Interviewer: What stands out on this target is an arginine, one of a neighbouring pair on a helix, with several of the starting binder's acids gathered around it. The target is an Rrf2 family transcriptional regulator from an Acidobacteriota bacterium, and the binder is a small designed protein. Here are the two starting sequences.

Target: MLMLSKSSAYAIRALSYLAMQPPGKLCGSREISEQEDIPSSFLCKILLDLRRKRMLRSYKGIGGGYELALPPDKINLLMIVQCIEGEMTLTECILEEGQCSVHGQCALHDSWVELRNQLMHFLETQTLANLVRTRLNQQSDPAEHKRLETSGFKDQSTSLSTKPSA

Starting binder: GPEERLKAALELASKLIDIIENTKNPEVKEAAFEAMMDILVEYNIEIEIDDDYEDYEDDDEGDIKNITKNARKRVDYLLSQ

How does the binder sit on that site?

Designer: The arginine is the target's R52, and the binder's E30, E34 and D60 all form salt bridges with it. D60 and D63 also reach its neighbour R51. Along the same target helix, the binder's F33, M37, V41 and I67 lay greasy side chains on L48, K45, S41, F42 and C44. A binder loop, from I47 to D59, covers the target's G28 to R30, S40 and K60. No laboratory binding data stand behind any of this: structures and effects alike are computed.

Interviewer: Start beside that arginine, on the binder's third helix. Does D60Q favour or disfavour binding to the target?

Designer: It is predicted to disfavour it, so the parent sequence stays as it is. D60 forms salt bridges with R51 and R52 and packs against R52. Q60 has no charge and keeps only a hydrogen bond to R52. The modelled salt bridges from E30 and E34 to R52 disappear too, and that wider loss of charge pairing may be what costs the design.

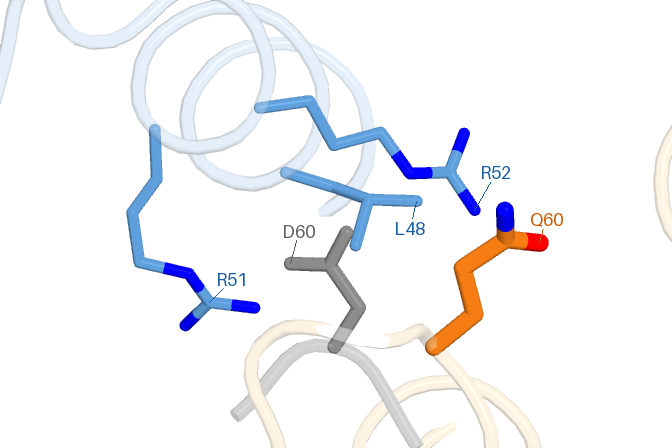
Close-up of D60Q, with the old side chain in gray, the new one in orange and the target's L48, R51 and R52 in blue. Dashes in these pictures mark polar contacts in a single prediction; some don't hold up in repeat predictions, and the text doesn't count them.

Interviewer: The next round moves to the binder's loop, with I49L. How should that variant rank against the parent sequence?

Designer: Above it, by prediction, so L49 is carried forward. I49 packs on the target's S29, R30 and S40, and L49 covers the same residues. In this model the backbone hydrogen bond from position 49 to R30 is gone, as is one from D51 to the backbone of R30. The contacts therefore don't explain the gain. Leucine and isoleucine are equally greasy and differ only in shape, so a better fit is possible but unproven.

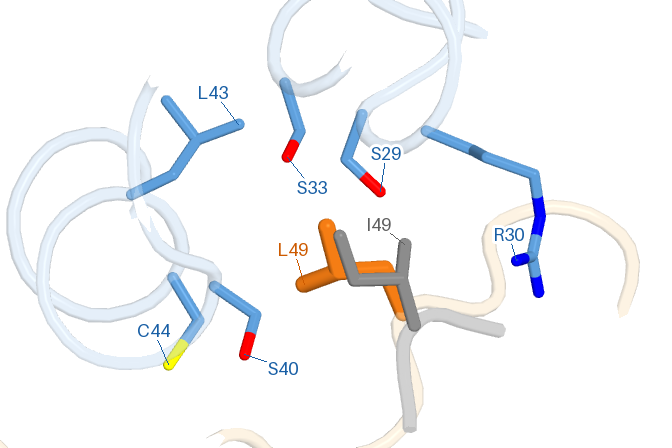
Close-up of I49L, with the target's S29, R30, S33, S40, L43 and C44.

Interviewer: Same position, now starting from leucine: L49V. Does it improve or worsen binding?

Designer: It worsens it, according to the predictions, and L49 stays. V49 still packs on S29 and R30 but no longer on S40. Valine is the smaller side chain, so the likely reason is that it fills less of this patch. D51 regains its hydrogen bond to the backbone of R30, which evidently doesn't make up the difference.

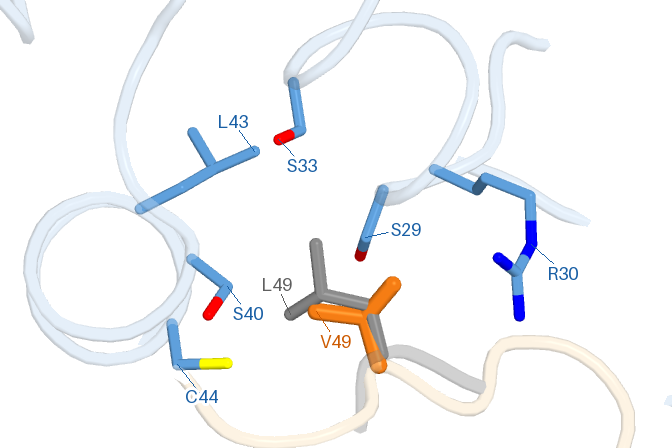
Close-up of L49V, with the target's S29, R30, S33, S40, L43 and C44.

Interviewer: Two residues earlier in the loop there is I47Y. Does it reduce the binder's affinity for the target?

Designer: Yes, the predicted affinity falls, and the swap is dropped. Yet Y47 keeps what I47 has: a backbone hydrogen bond to S40 and packing on C44. Elsewhere, D58 loses its hydrogen bond to S58. The listed contacts give no clear reason for the drop. Tyrosine is much larger and carries a polar hydroxyl, which may suit this spot less well.

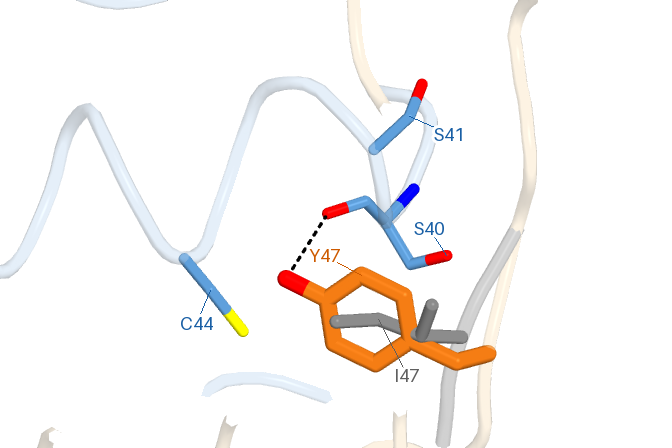
Close-up of I47Y, with the target's S40, S41 and C44.

Interviewer: Over to the binder's second helix and F33L. Is binding tightened or loosened?

Designer: Seemingly neither; the predictions put it about level, and the parent sequence is unchanged. F33 rests its ring on L48, while L33 only grazes L48 and R52. Around it, contacts are traded: M37 reaches C44 and N44 hydrogen-bonds to S41, but V41 comes off S41 and I67 comes off C44. These shifts may roughly cancel.

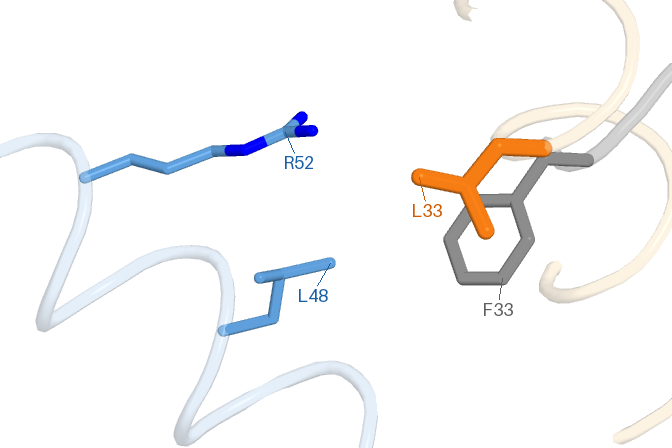
Close-up of F33L, with the target's L48 and R52.

Interviewer: Back in the loop, D51 sits over the target's G28 and S29. Does D51H favour or disfavour binding?

Designer: It disfavours it in the predictions, so D51 stays. The aspartate packs on G28 and S29 and hydrogen-bonds to S29, both to its side chain and to its backbone, while the backbones of D51 and G61 pair as well. H51 keeps none of that and only brushes R30. E46 picks up a hydrogen bond to S40, but Y53 loses K60. A plausible reason is that the bulkier ring can't replace a small acid here.

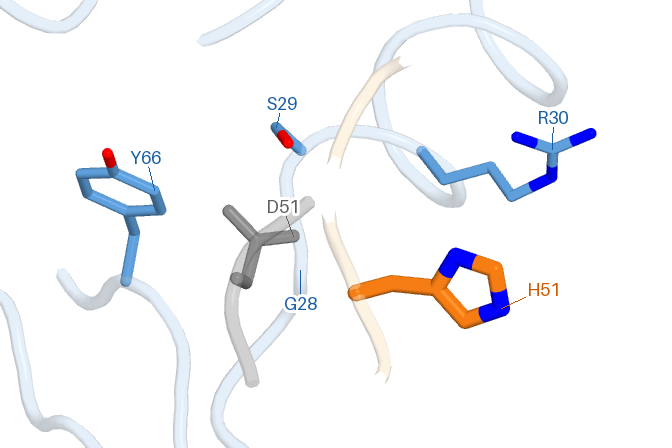
Close-up of D51H, with the target's G28, S29, R30 and Y66.

Interviewer: M37 lies against K45 from the second helix. Where should M37L rank against the parent sequence?

Designer: Level with it, as far as the predictions tell, so it isn't adopted. L37 packs on K45 just as M37 does. E48 gains a salt bridge with R30, and D58 loses its hydrogen bond to S58. One flexible greasy side chain replaces another of similar size, which probably explains why so little changes.

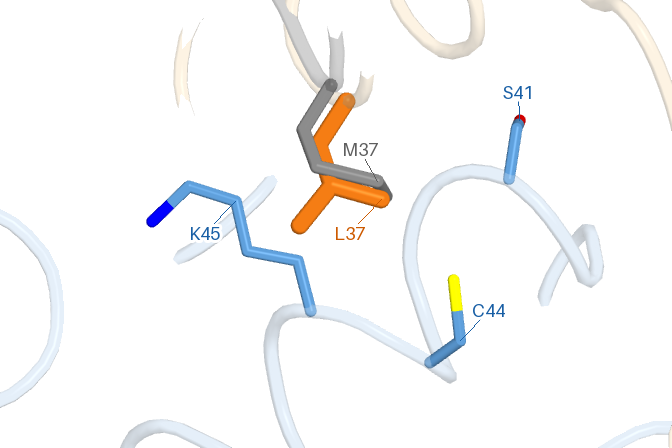
Close-up of M37L, with the target's S41, C44 and K45.

Interviewer: The next round removes a whole side chain, with Y53G in the loop. Does that improve or worsen binding?

Designer: Neither; it looks neutral in the predictions, and the parent sequence keeps its tyrosine. Y53 packs on K60, whereas G53 has no side chain and just touches G61 and I62. The lost packing seems to be worth little, perhaps because it involves a single lysine at the border of the contact area.

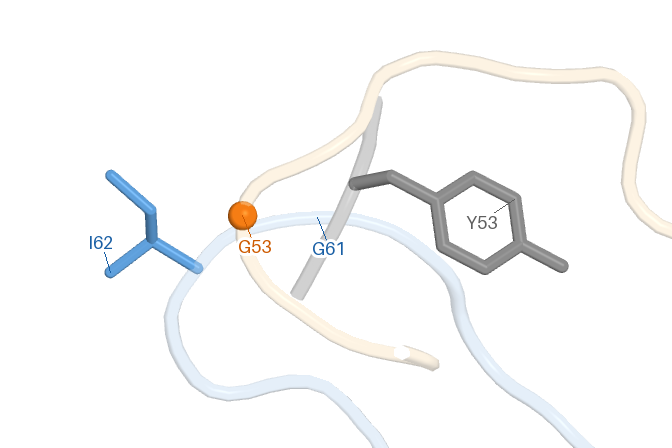
Close-up of Y53G, the old binder laid onto the new pose, with the target's G61 and I62.

Interviewer: Next door is E54H, which trades an acid for a ring. Does it reduce the binder's affinity?

Designer: No, the predicted affinity stays about as it is, and the swap isn't kept. E54 packs on G61, and H54 makes only slight contact with I62. D52 takes over the packing on G61, and E46 gains hydrogen bonds to S40, to both its side chain and its backbone. The neighbours may simply compensate.

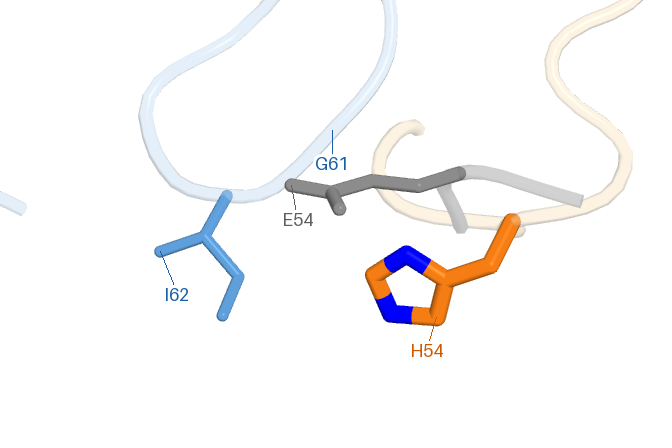
Close-up of E54H, with the target's G61 and I62.

Interviewer: At the end of the second helix, V41 faces S41 and F42. With V41I, is binding tightened or loosened?

Designer: Tightened, by the look of the predictions, so I41 joins L49 in the parent sequence. I41 packs on the same S41 and F42. Isoleucine is slightly larger and just as greasy, so fuller packing is a reasonable guess. E46 also packs on P39 and hydrogen-bonds to S40, though those same hydrogen bonds appear with E54H without a predicted gain.

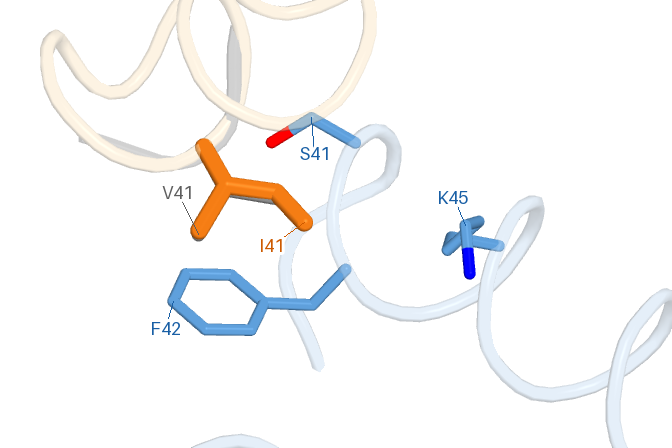
Close-up of V41I, with the target's S41, F42 and K45.

Interviewer: Now a return to the arginine pair with a smaller replacement, D60S. Does it favour or disfavour binding?

Designer: It does neither, on the predictions, and D60 remains. S60 gives up the salt bridges with R51 and R52 and merely skims them and L48. Unlike with D60Q, the bridges from E30 and E34 to R52 aren't listed as lost, which may be why this swap costs less. The two swaps are also tested in different parent sequences, so the comparison is loose.

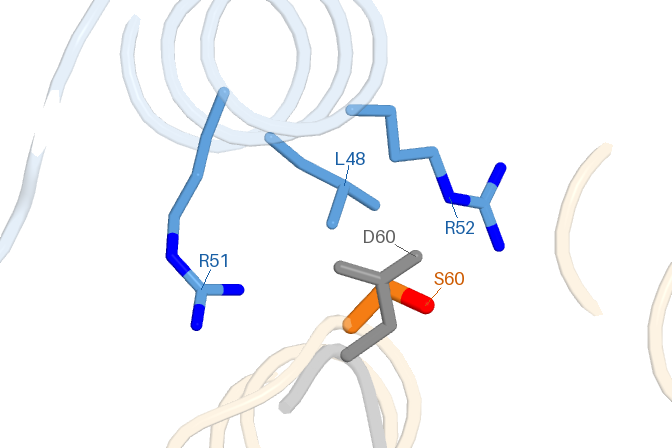
Close-up of D60S, with the target's L48, R51 and R52.

Interviewer: N44D adds a negative charge where the loop begins, near P39. How does it rank?

Designer: About level with the parent sequence, by prediction, so N44 stays. Both N44 and D44 make only light contact with P39. Proline has no charge for the new acid to pair with, which fits the lack of effect.

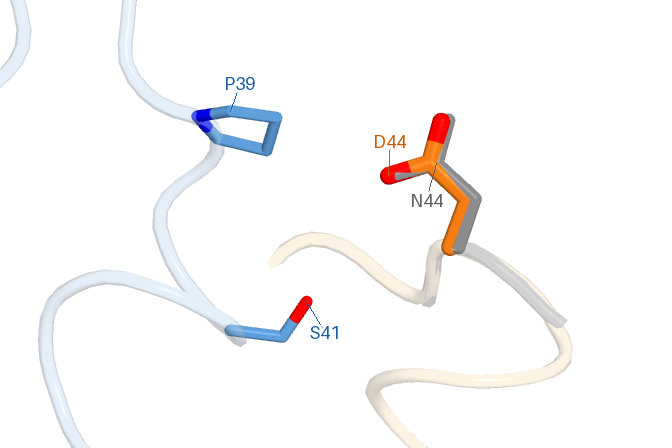
Close-up of N44D, with the target's P39 and S41.

Interviewer: Position 49 comes up again, this time with a polar side chain: L49N. Does it improve or worsen binding?

Designer: It worsens it, and the predicted drop is large, so L49 stays. L49 packs on S29, R30 and S40 and makes a backbone hydrogen bond to R30. N49 packs on R30 alone. The damage reaches D51, which loses G28, the backbone of S29 and the backbone pairing with G61, while D58 gains packing on K60. Asparagine is polar, so it probably can't supply the greasy contact this patch takes.

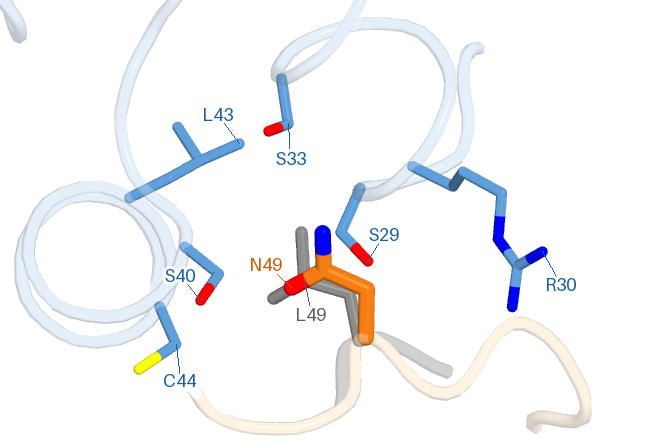
Close-up of L49N, with the target's S29, R30, S33, S40, L43 and C44.

Interviewer: And D51W, the largest side chain in place of that small acid. Does it reduce the affinity?

Designer: Yes, the predictions have it lower, and D51 is retained. W51 only just meets S29, and the aspartate's packing, its hydrogen bonds to S29 and the backbone pairing with G61 are all missing. As with histidine, a large ring seems a poor substitute for a compact acid.

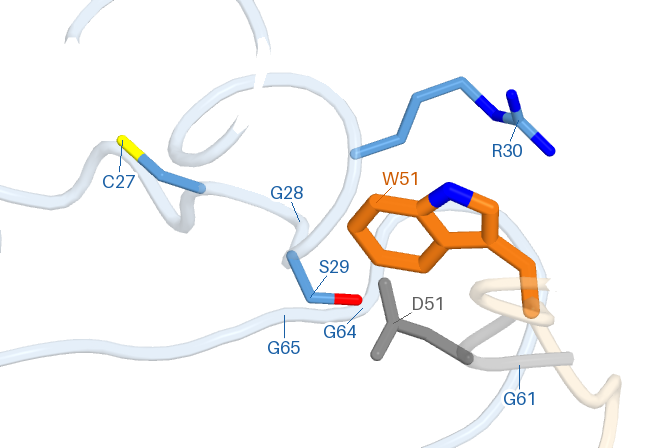
Close-up of D51W, with the target's C27, G28, S29, R30, G61, G64 and G65.

Interviewer: K7R is on the binder's first helix. Is binding tightened or loosened?

Designer: Seemingly neither, so the parent sequence stands. Neither K7 nor R7 holds any lasting contact with the target in the models, and both carry a positive charge. A neutral prediction is what one would expect.

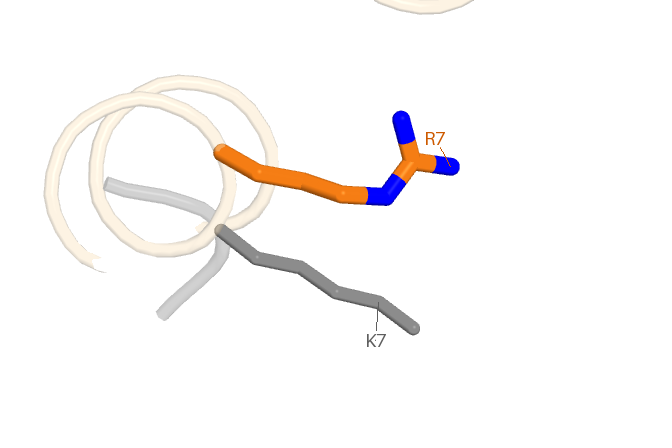
Close-up of K7R, with no target residue close enough to be drawn.

Interviewer: So which design comes out on top?

Designer: The parent sequence as it now stands, with I49L/V41I relative to the start. It is predicted to bind far better than the starting binder, and its modelled interface is confident. Whether it binds in reality is unknown.

Best design: GPEERLKAALELASKLIDIIENTKNPEVKEAAFEAMMDILIEYNIEIELDDDYEDYEDDDEGDIKNITKNARKRVDYLLSQ

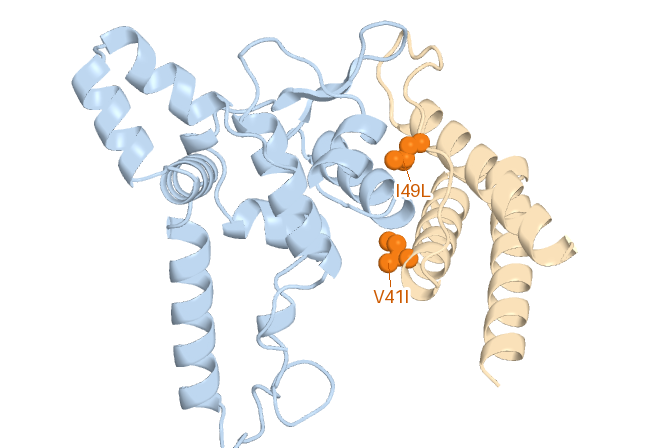
The whole final complex, with the target in pale blue, the binder in pale orange and the changed side chains, L49 and I41, as orange spheres.

Interviewer: What does this target want from a binder, then?

Designer: The predictions favor a leucine at position 49, over S29, R30 and S40. Isoleucine ranks lower, valine loses S40 and also ranks lower, and polar asparagine is much the worst. At 41, against S41 and F42, they favor isoleucine over valine. At 51, they favor keeping the small acid that hydrogen-bonds to S29; histidine and tryptophan both lose that and rank lower. At 47, over C44, isoleucine is preferred to tyrosine, for reasons the contacts leave open.

Around R51 and R52, acids are the natural match, and E30, E34, D60 and D63 supply them. Position 60 itself gives a mixed message, since glutamine hurts and serine doesn't, so the lesson there is to avoid disturbing the neighbouring salt bridges. Positions 33 and 37 appear to accept leucine, and 44, 53 and 54 tolerate the swaps tried, so they offer room for change but no predicted gain so far. What to avoid is a polar side chain at 49 or a bulky ring at 51.